# Shaping a minibinder against a nuclear transport factor 2 family protein

Our target is a nuclear transport factor 2 family protein from Thalassobaculum sp.

Here is the target's sequence: MSGDHDYRWIAEAYVSAFNGRDLERLAALFTETVSLRDWSLDVHGREAVLQANRDMFAATESIEASILKSVVEDRTVVLELVIVVNRTERLAVVDVLEFDASGRLLAIRAYKS

And here is the starting binder: RRRRRRRERRRGNIFAFLILLFLKRNGIGGRLIEALRRGDRETLEEIRAQLAEFFTPEAIDDFFDFAEEEVREQ

In silico complex, binder last:
């Protein structure tokens, strides 16, 4: 039996891909059924989630997430984030990332203060 | 006075802009404006249903509040 993935490391790769606006890397991390829910978005499916990211990148001059803390339980990673939008707005965000056994994202749930 | 709460909802600029990008991509922005001006409830519900596939009800409500105010001010 193969061992567990390092889900914390994969979550860090997800944030790195987001910060790099790297849609190809993001796509590689998504399952076909990935979902993304936050305070505004409620999208389902790999293409819809990719489009939401593409739109977010198009809507921002810059957007960068910094991980303050991570907690791992099983295939779930909780990230405490600071997201800076257009170098001016700071958001305190918690991401809950759910992974499948292959290390790909099933769900991204984000909550802001 | 609800300035802070109203400002926070309307200052979700990136997320309101995401809805604007969706409307532009699907060619329904003009249809929305006309439906708001006419009070065309059926068309507004159809547009809400399209938005609901991708956006939360709160984001859609906040956006419609913004859009209704913009149309009324013109």
């Amino acid at each position: 039996m193969s061992g567990d993935h390092d889900y914390r490391w994969i979550a860090e790769a997800y944030v790195s891909a987001f910060n790099g606006r790297d849609l190809e890397r993001l796509a590689a991390l998504f399952t076909e059924t990935v979902s993304l829910r936050d305070w505004s978005l409620d999208v389902h499916g790999r293409e819809a989630v990719l489009q939401a990211n593409r739109d977010m990148f198009a809507a921002t001059e810059s957007i960068e997430a910094s991980i303050l803390k991570s907690v791992v339980e099983d295939r779930t990673v909780v990230l405490e984030l600071v997201i800076v939008v257009n170098r001016t707005e700071r958001l305190a965000v918690v991401d809950v990332l759910e992974f499948d056994a292959s290390g790909r994202l099933l769900a991204i749930r984000a909550y802001k203060s | 006075r609800r300035r802070r709460r109203r400002r926070e909802r309307r200052r979700g600029n990136i997320f309101a802009f995401l809805i604007l990008l969706f409307l532009k991509r699907n060619g329904i922005g003009g249809r929305l404006i006309e439906a708001l001006r006419r009070g065309d409830r059926e068309t507004l519900e159809e547009i809400r249903a399209q938005l609901a596939e991708f956006f939360t009800p709160e984001a859609i409500d906040d956006f419609f509040d913004f859009a209704e105010e913009e149309v009324r001010e013109q």

Every structure we discuss is a computed model, and every binding outcome is a prediction drawn from it, with nothing measured.

## The contacts along the target's strand

Round 1 takes the starting binder as its template, meaning the best design so far, and makes the mutations F54M+F55D. The modelled interface deteriorates sharply. In the template, binder F54 in helix 4 shares a backbone hydrogen bond with target D42 and leans on target V43, while the neighbouring loop residue F55 covers target L41. The variant cannot be placed reliably. A carboxylate facing a leucine is a plausible cause, though two things change at once.

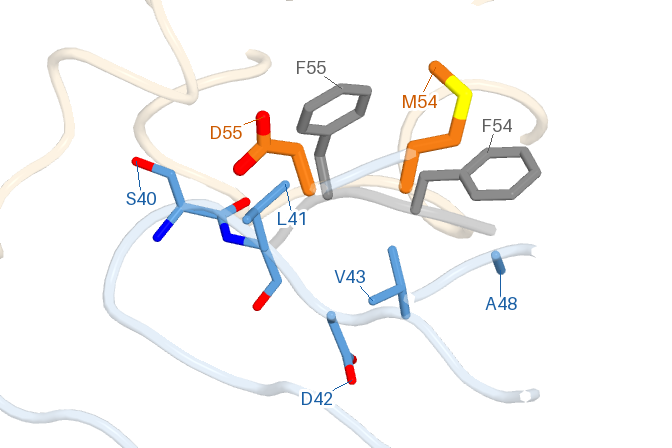
F54M+F55D laid onto the earlier design's pose, with old side chains in gray, new ones in orange, and target residues including L41, D42 and V43 in blue. Dashes in these pictures mark polar contacts in a single prediction; only those that persist from model to model count as bonds in the text.

In round 2 we try R11Y+E53Y, and the result is far inferior by the score. Binder R11, in helix 1, only grazes target E89, and binder E53, in helix 4, only grazes target D42. Yet with two tyrosines, no dependable complex emerges. Such faint contacts don't explain the loss.

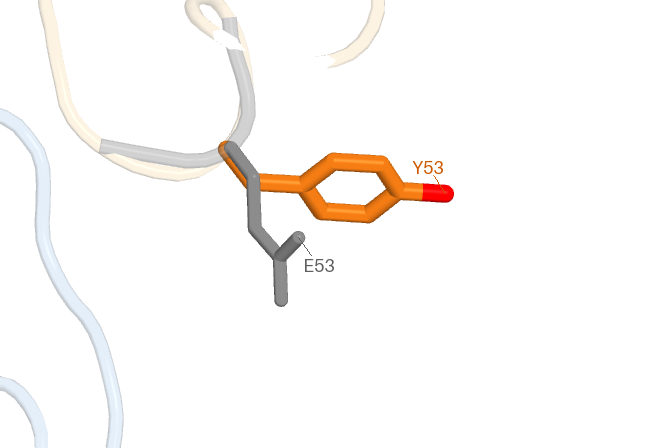
E53Y on the binder, with no target residue close enough to be drawn.

Round 3 brings F54P+F55Y, and the modelled interface deteriorates badly. Where the phenylalanines lay against target V43 and L41, we now have no trustworthy arrangement to inspect. Proline may distort the backbone that meets target D42, or the tyrosine hydroxyl may sit poorly by the leucine.

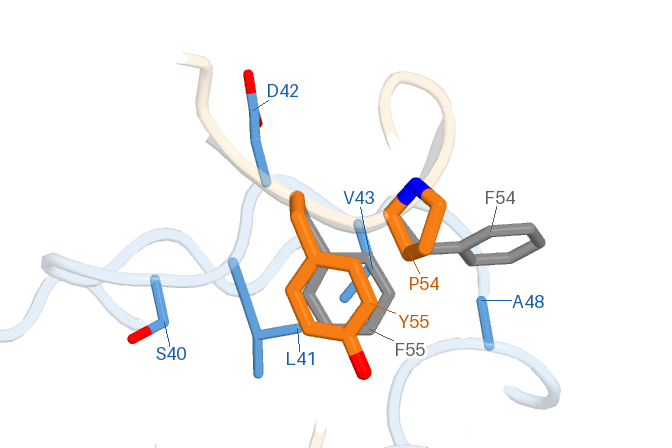
F54P+F55Y beside target S40, L41, D42, V43 and A48.

With I14P+F54A, in round 4, the modelled interface improves. Binder I14, in helix 2, rested on target M56 and T60, and the proline meets target V85 instead. Binder A54 gives up target V43 but keeps the backbone hydrogen bond to target D42, which needs no large side chain. Meanwhile binder F15 gains target M56, and binder F17 leaves target A59. We can't divide the credit, but the ring at position 54 looks dispensable. This variant becomes the template.

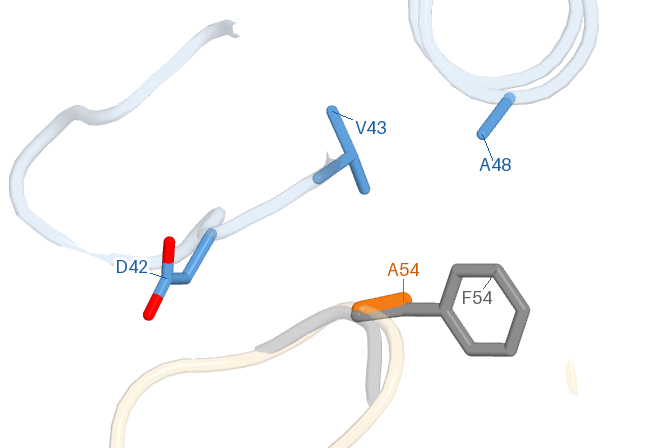
F54A with target D42, V43 and A48.

## The face of helix 2 and the rim of the site

Round 5 is L21Y+R25H, both in helix 2, and it is inferior to our new template by the score. The tyrosine keeps leucine's contact with target D55 and adds target A58 and A59. But binder R25 lay against target Q51 and formed a salt bridge with D55, and the shorter, mostly neutral histidine finds no lasting partner. Other contacts rearrange too, with binder P14 trading target V85 for W39, L91 and K112. The lost charge pair may outweigh the added packing.

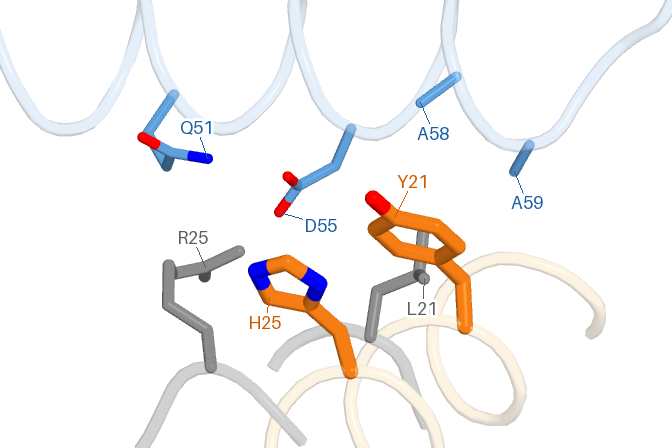
L21Y+R25H alongside target Q51, D55, A58 and A59.

Next, in round 6, comes F15L+L21D. Here the modelled interface deteriorates severely. Binder F15 had nestled among target W39, M56 and L91, and binder L21 against target D55; the variant has no convincing placement. We remove an aromatic ring and put one acid beside another, and either could be costly.

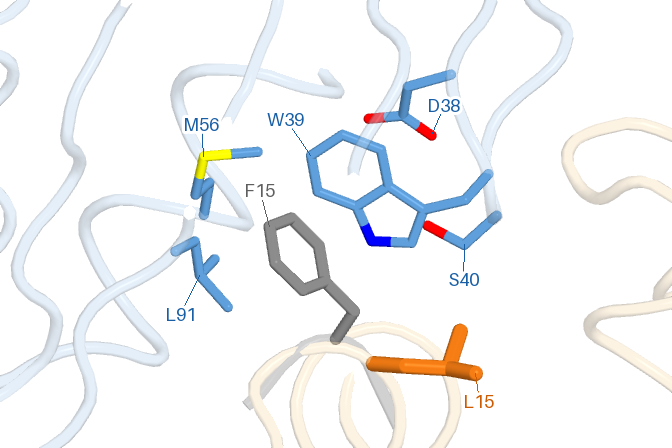
F15L among target D38, W39, S40, M56 and L91.

Round 7 makes a single mutation, E53L, and the modelled interface is essentially unchanged. Glutamate or leucine, this binder residue only brushes target D42 and V43, so it probably has little to offer either way. We keep the template as it is.

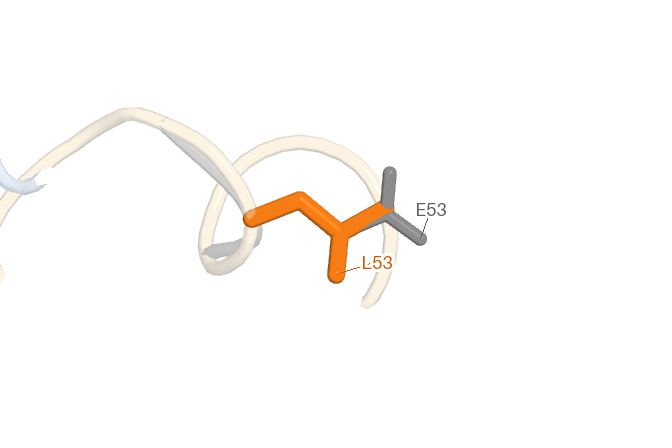
E53L on the binder, where no target residue lies near enough to appear.

What about L18F, in round 8? By the score it is far inferior. Binder position 18, in helix 2, touches target L41, D55 and M56 both before and after, so the list of partners doesn't account for this. My inference is that a broad, rigid ring fits the space less comfortably than leucine does.

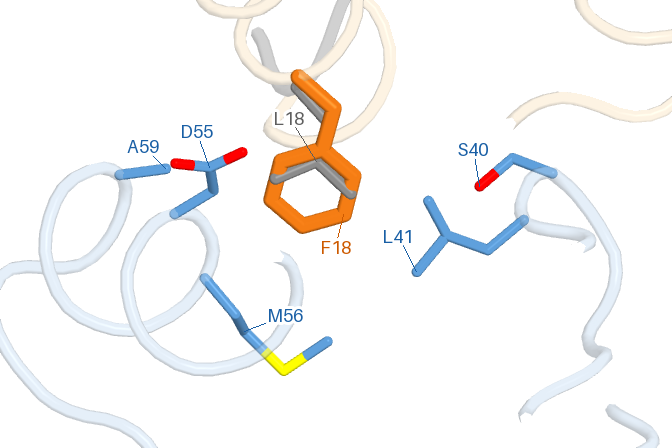
L18F with target residues including L41, D55 and M56.

Round 9 combines F15I+A54V, and the modelled interface deteriorates. The isoleucine touches just target S40, where phenylalanine reached W39, M56 and L91. The valine preserves the backbone bond to target D42. Binder F17 picks up target A59, target L41 passes from binder L18 to binder T56, and binder P14 loses target V85. The missing ring is a reasonable suspect, but valine, a weaker helix former than alanine, may contribute.

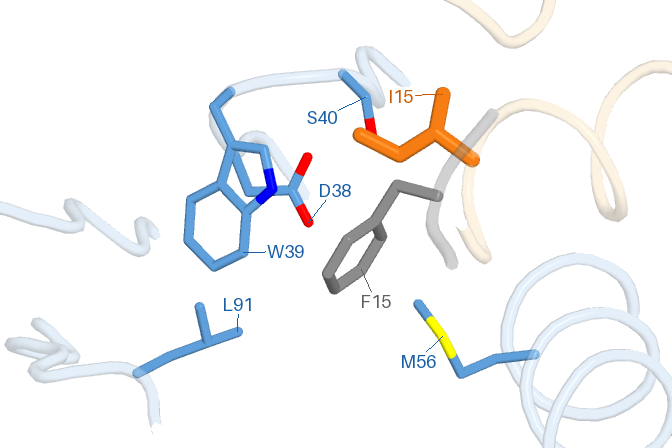
F15I near target D38, W39, S40, M56 and L91.

For round 10 we have R25N alone, which proves greatly inferior by the score. The binder's arginine reached along target Q51 and paired with target D55. Asparagine is short and uncharged, and it scarcely reaches that aspartate. Because this is a single mutation, we have good grounds to infer that arginine's length and charge matter in the model.

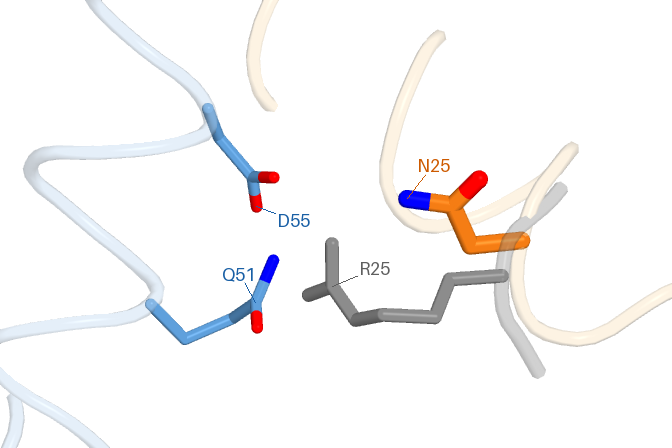
R25N opposite target Q51 and D55.

## The binder's loop, together with helix 2

Round 11 tests F55A, and the modelled interface deteriorates steeply. The binder's loop phenylalanine covered target L41; with only a methyl group there, the binder has no well-defined position. This suggests that hydrophobic bulk at 55 is important, and it may help explain rounds 1 and 3.

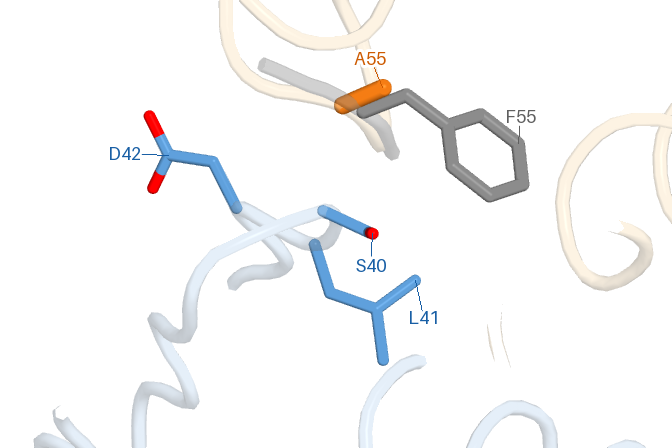
F55A next to target S40, L41 and D42.

F15I+R25T, our round 12, comes out far inferior by the score. The binder gives up both the ring that met target W39, M56 and L91 and the salt bridge to target D55. The resulting complex is too uncertain to read, but the outcome agrees with our earlier losses at these positions.

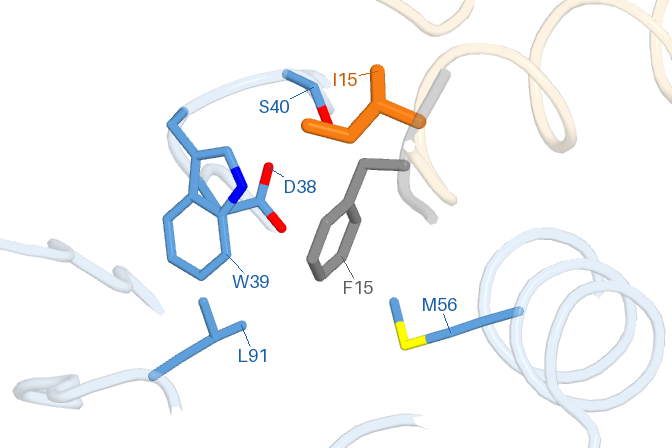
F15I with target residues including W39, M56 and L91.

In round 13 the mutation is T56D, and we see a large deterioration of the modelled interface. Binder T56 fastens the binder's loop to a loop of the target. It hydrogen-bonds to the backbone of target W39, and it both rests on target S40 and pairs with it backbone to backbone. The aspartate variant finds no reliable seat. A likely reason is that a charged carboxylate cannot donate a hydrogen bond as threonine's hydroxyl can, and is costly to bury.

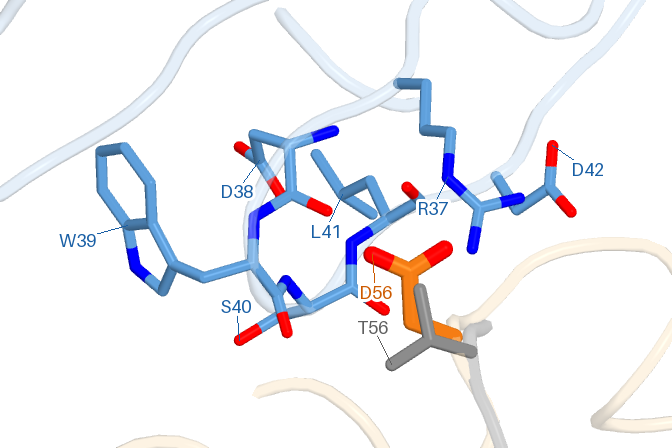
T56D laid onto the earlier design's pose, beside target residues R37 through D42.

Round 14 pairs R25F+T56V, and it too is much inferior by the score. The phenylalanine lies against target D55 and A58 but cannot form a salt bridge. Valine, shaped like threonine without the hydroxyl, keeps the contacts with target S40 and loses the bond to target W39. The binder also shifts, its P14, F15 and L18 leaving target V85, M56 and L41 respectively. Greasy surface seems a poor substitute for these polar interactions.

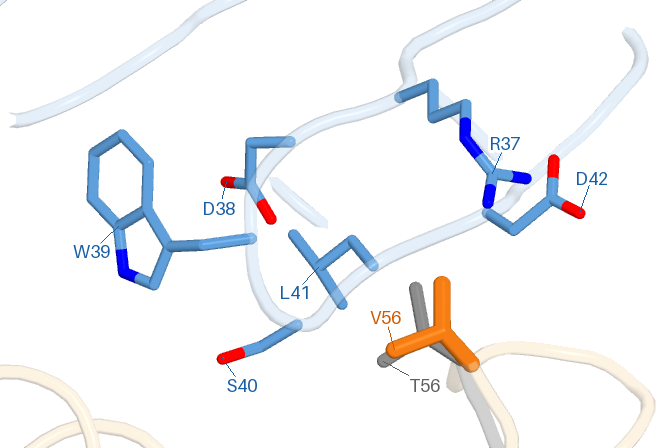
T56V along target residues R37 through D42.

## The patch around target L41 and M56

Now take L18M, in round 15. The modelled interface improves. The binder's methionine retains target L41, D55 and M56 and also reaches target A52. Binder F15 gains target L41 and binder F17 regains target A59, although binder P14 lets go of target V85. Compare this with phenylalanine in round 8: a slender, flexible chain can presumably thread between the target's strand and helix where a ring fits poorly. We carry L18M into the template.

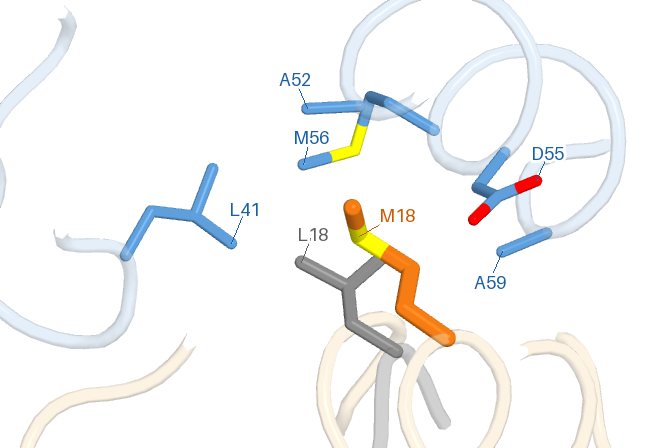
L18M among target L41, A52, D55, M56 and A59.

Round 16 introduces M18K+A59P, and the modelled interface deteriorates drastically. This A59 is the binder's own, in helix 5, where it rests on target S40. We get no credible complex for the variant. Lysine would bring a charge to methionine's place among target L41, A52 and M56, and proline could disturb the binder's backbone, so either might be responsible.

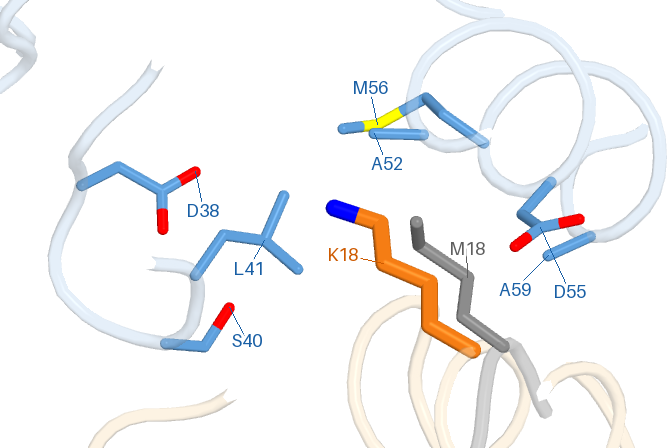
M18K with target residues including L41, A52, D55 and M56.

In round 17 we make F15Y+F17V, which is superior by the score. Binder Y15 keeps the ring's contacts with target W39, S40, L41 and M56, and it now touches and hydrogen-bonds to target D38. Binder V17, also in helix 2, stays on target A59 while giving up target A58. The new hydroxyl is an appealing explanation, since it suits an aspartate beside a hydrophobic patch, but neither mutation is tested alone. Both join the template.

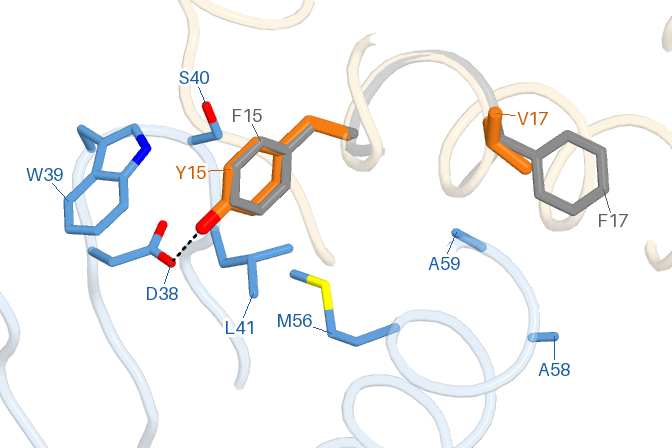
F15Y+F17V with target residues including D38, W39, M56, A58 and A59.

Round 18 tries M18L+A54V, and the modelled interface deteriorates heavily. Going back to leucine costs the contact with target A52, while the valine maintains the backbone bond to target D42. The effects also spread: binder Y15 loses target D38, hydrogen bond included, and binder P14 comes off target T60. Perhaps the tyrosine's bond depends on exactly how helix 2 is seated.

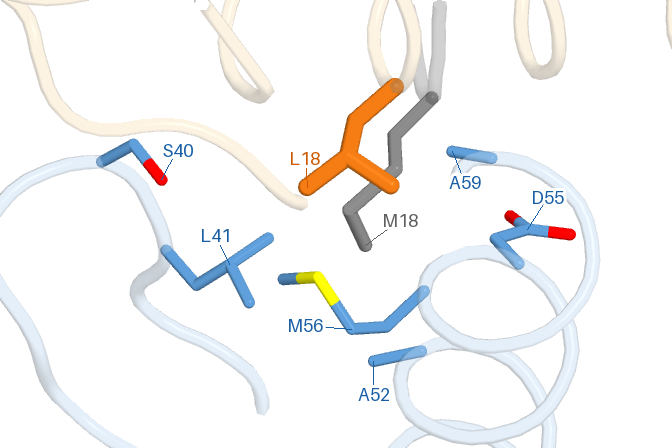
M18L near target residues including L41, A52, D55 and M56.

M18I+T56N, in round 19, is inferior by the score. The isoleucine holds target D55 and M56 but misses L41 and A52. The asparagine, whose amide can act as a donor, preserves the hydrogen bonds to target W39 and S40, yet lacks threonine's contact with target L41. Both mutations thus withdraw from the same leucine, which may explain the decline. The template stands.

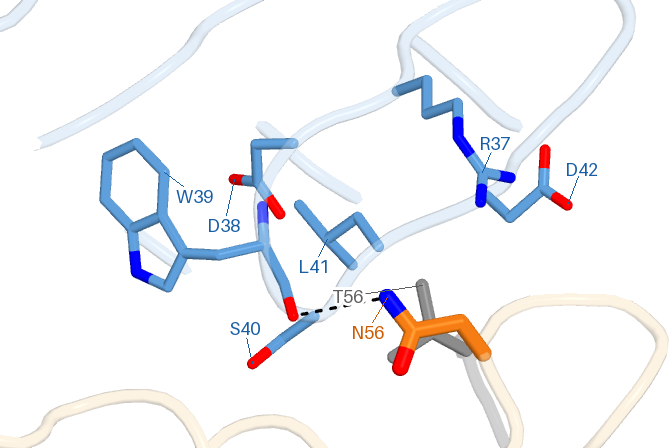
T56N beside target residues R37 through D42.

## The interface as a whole

So our best design is the one from round 17, carrying I14P+F15Y+F17V+L18M+F54A. It is far superior to the starting binder by the score, and its interface is predicted with confidence.

Here is its sequence: RRRRRRRERRRGNPYAVMILLFLKRNGIGGRLIEALRRGDRETLEEIRAQLAEAFTPEAIDDFFDFAEEEVREQ

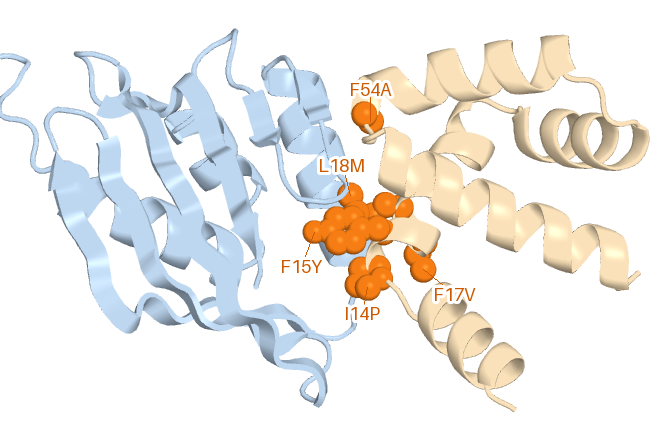
The whole final complex, with the target in pale blue, the binder in pale orange, and side chains that differ from the start as orange spheres.

What, then, does this target want? On the binder's helix 2, the predictions favor a flexible, unbranched hydrophobic residue at 18, with methionine reaching target L41, A52, D55 and M56. They favor an aromatic ring at 15 against target W39 and M56, and in the best design this is a tyrosine that also bonds to target D38. At 25 they favor arginine, long and positive, paired with target D55.

In the binder's loop, they favor phenylalanine at 55 over target L41, and a neutral hydrogen-bond donor at 56, with threonine engaging the backbone of target W39 and S40. Binder position 54 appears to work through its backbone bond to target D42, so alanine suffices. Binder P14 and V17 are compatible with this arrangement, though their separate contributions are unknown.

The predictions argue against phenylalanine at binder position 18, a short neutral residue at 25, alanine at 55 and aspartate at 56. More tentatively, since these only come in pairs, they also disfavor an aliphatic residue at 15, lysine or isoleucine at 18, an acid at 21 and valine at 54. Throughout, they favor hydrophobic cover over target L41 and M56, with the surrounding hydrogen bonds and salt bridge kept intact.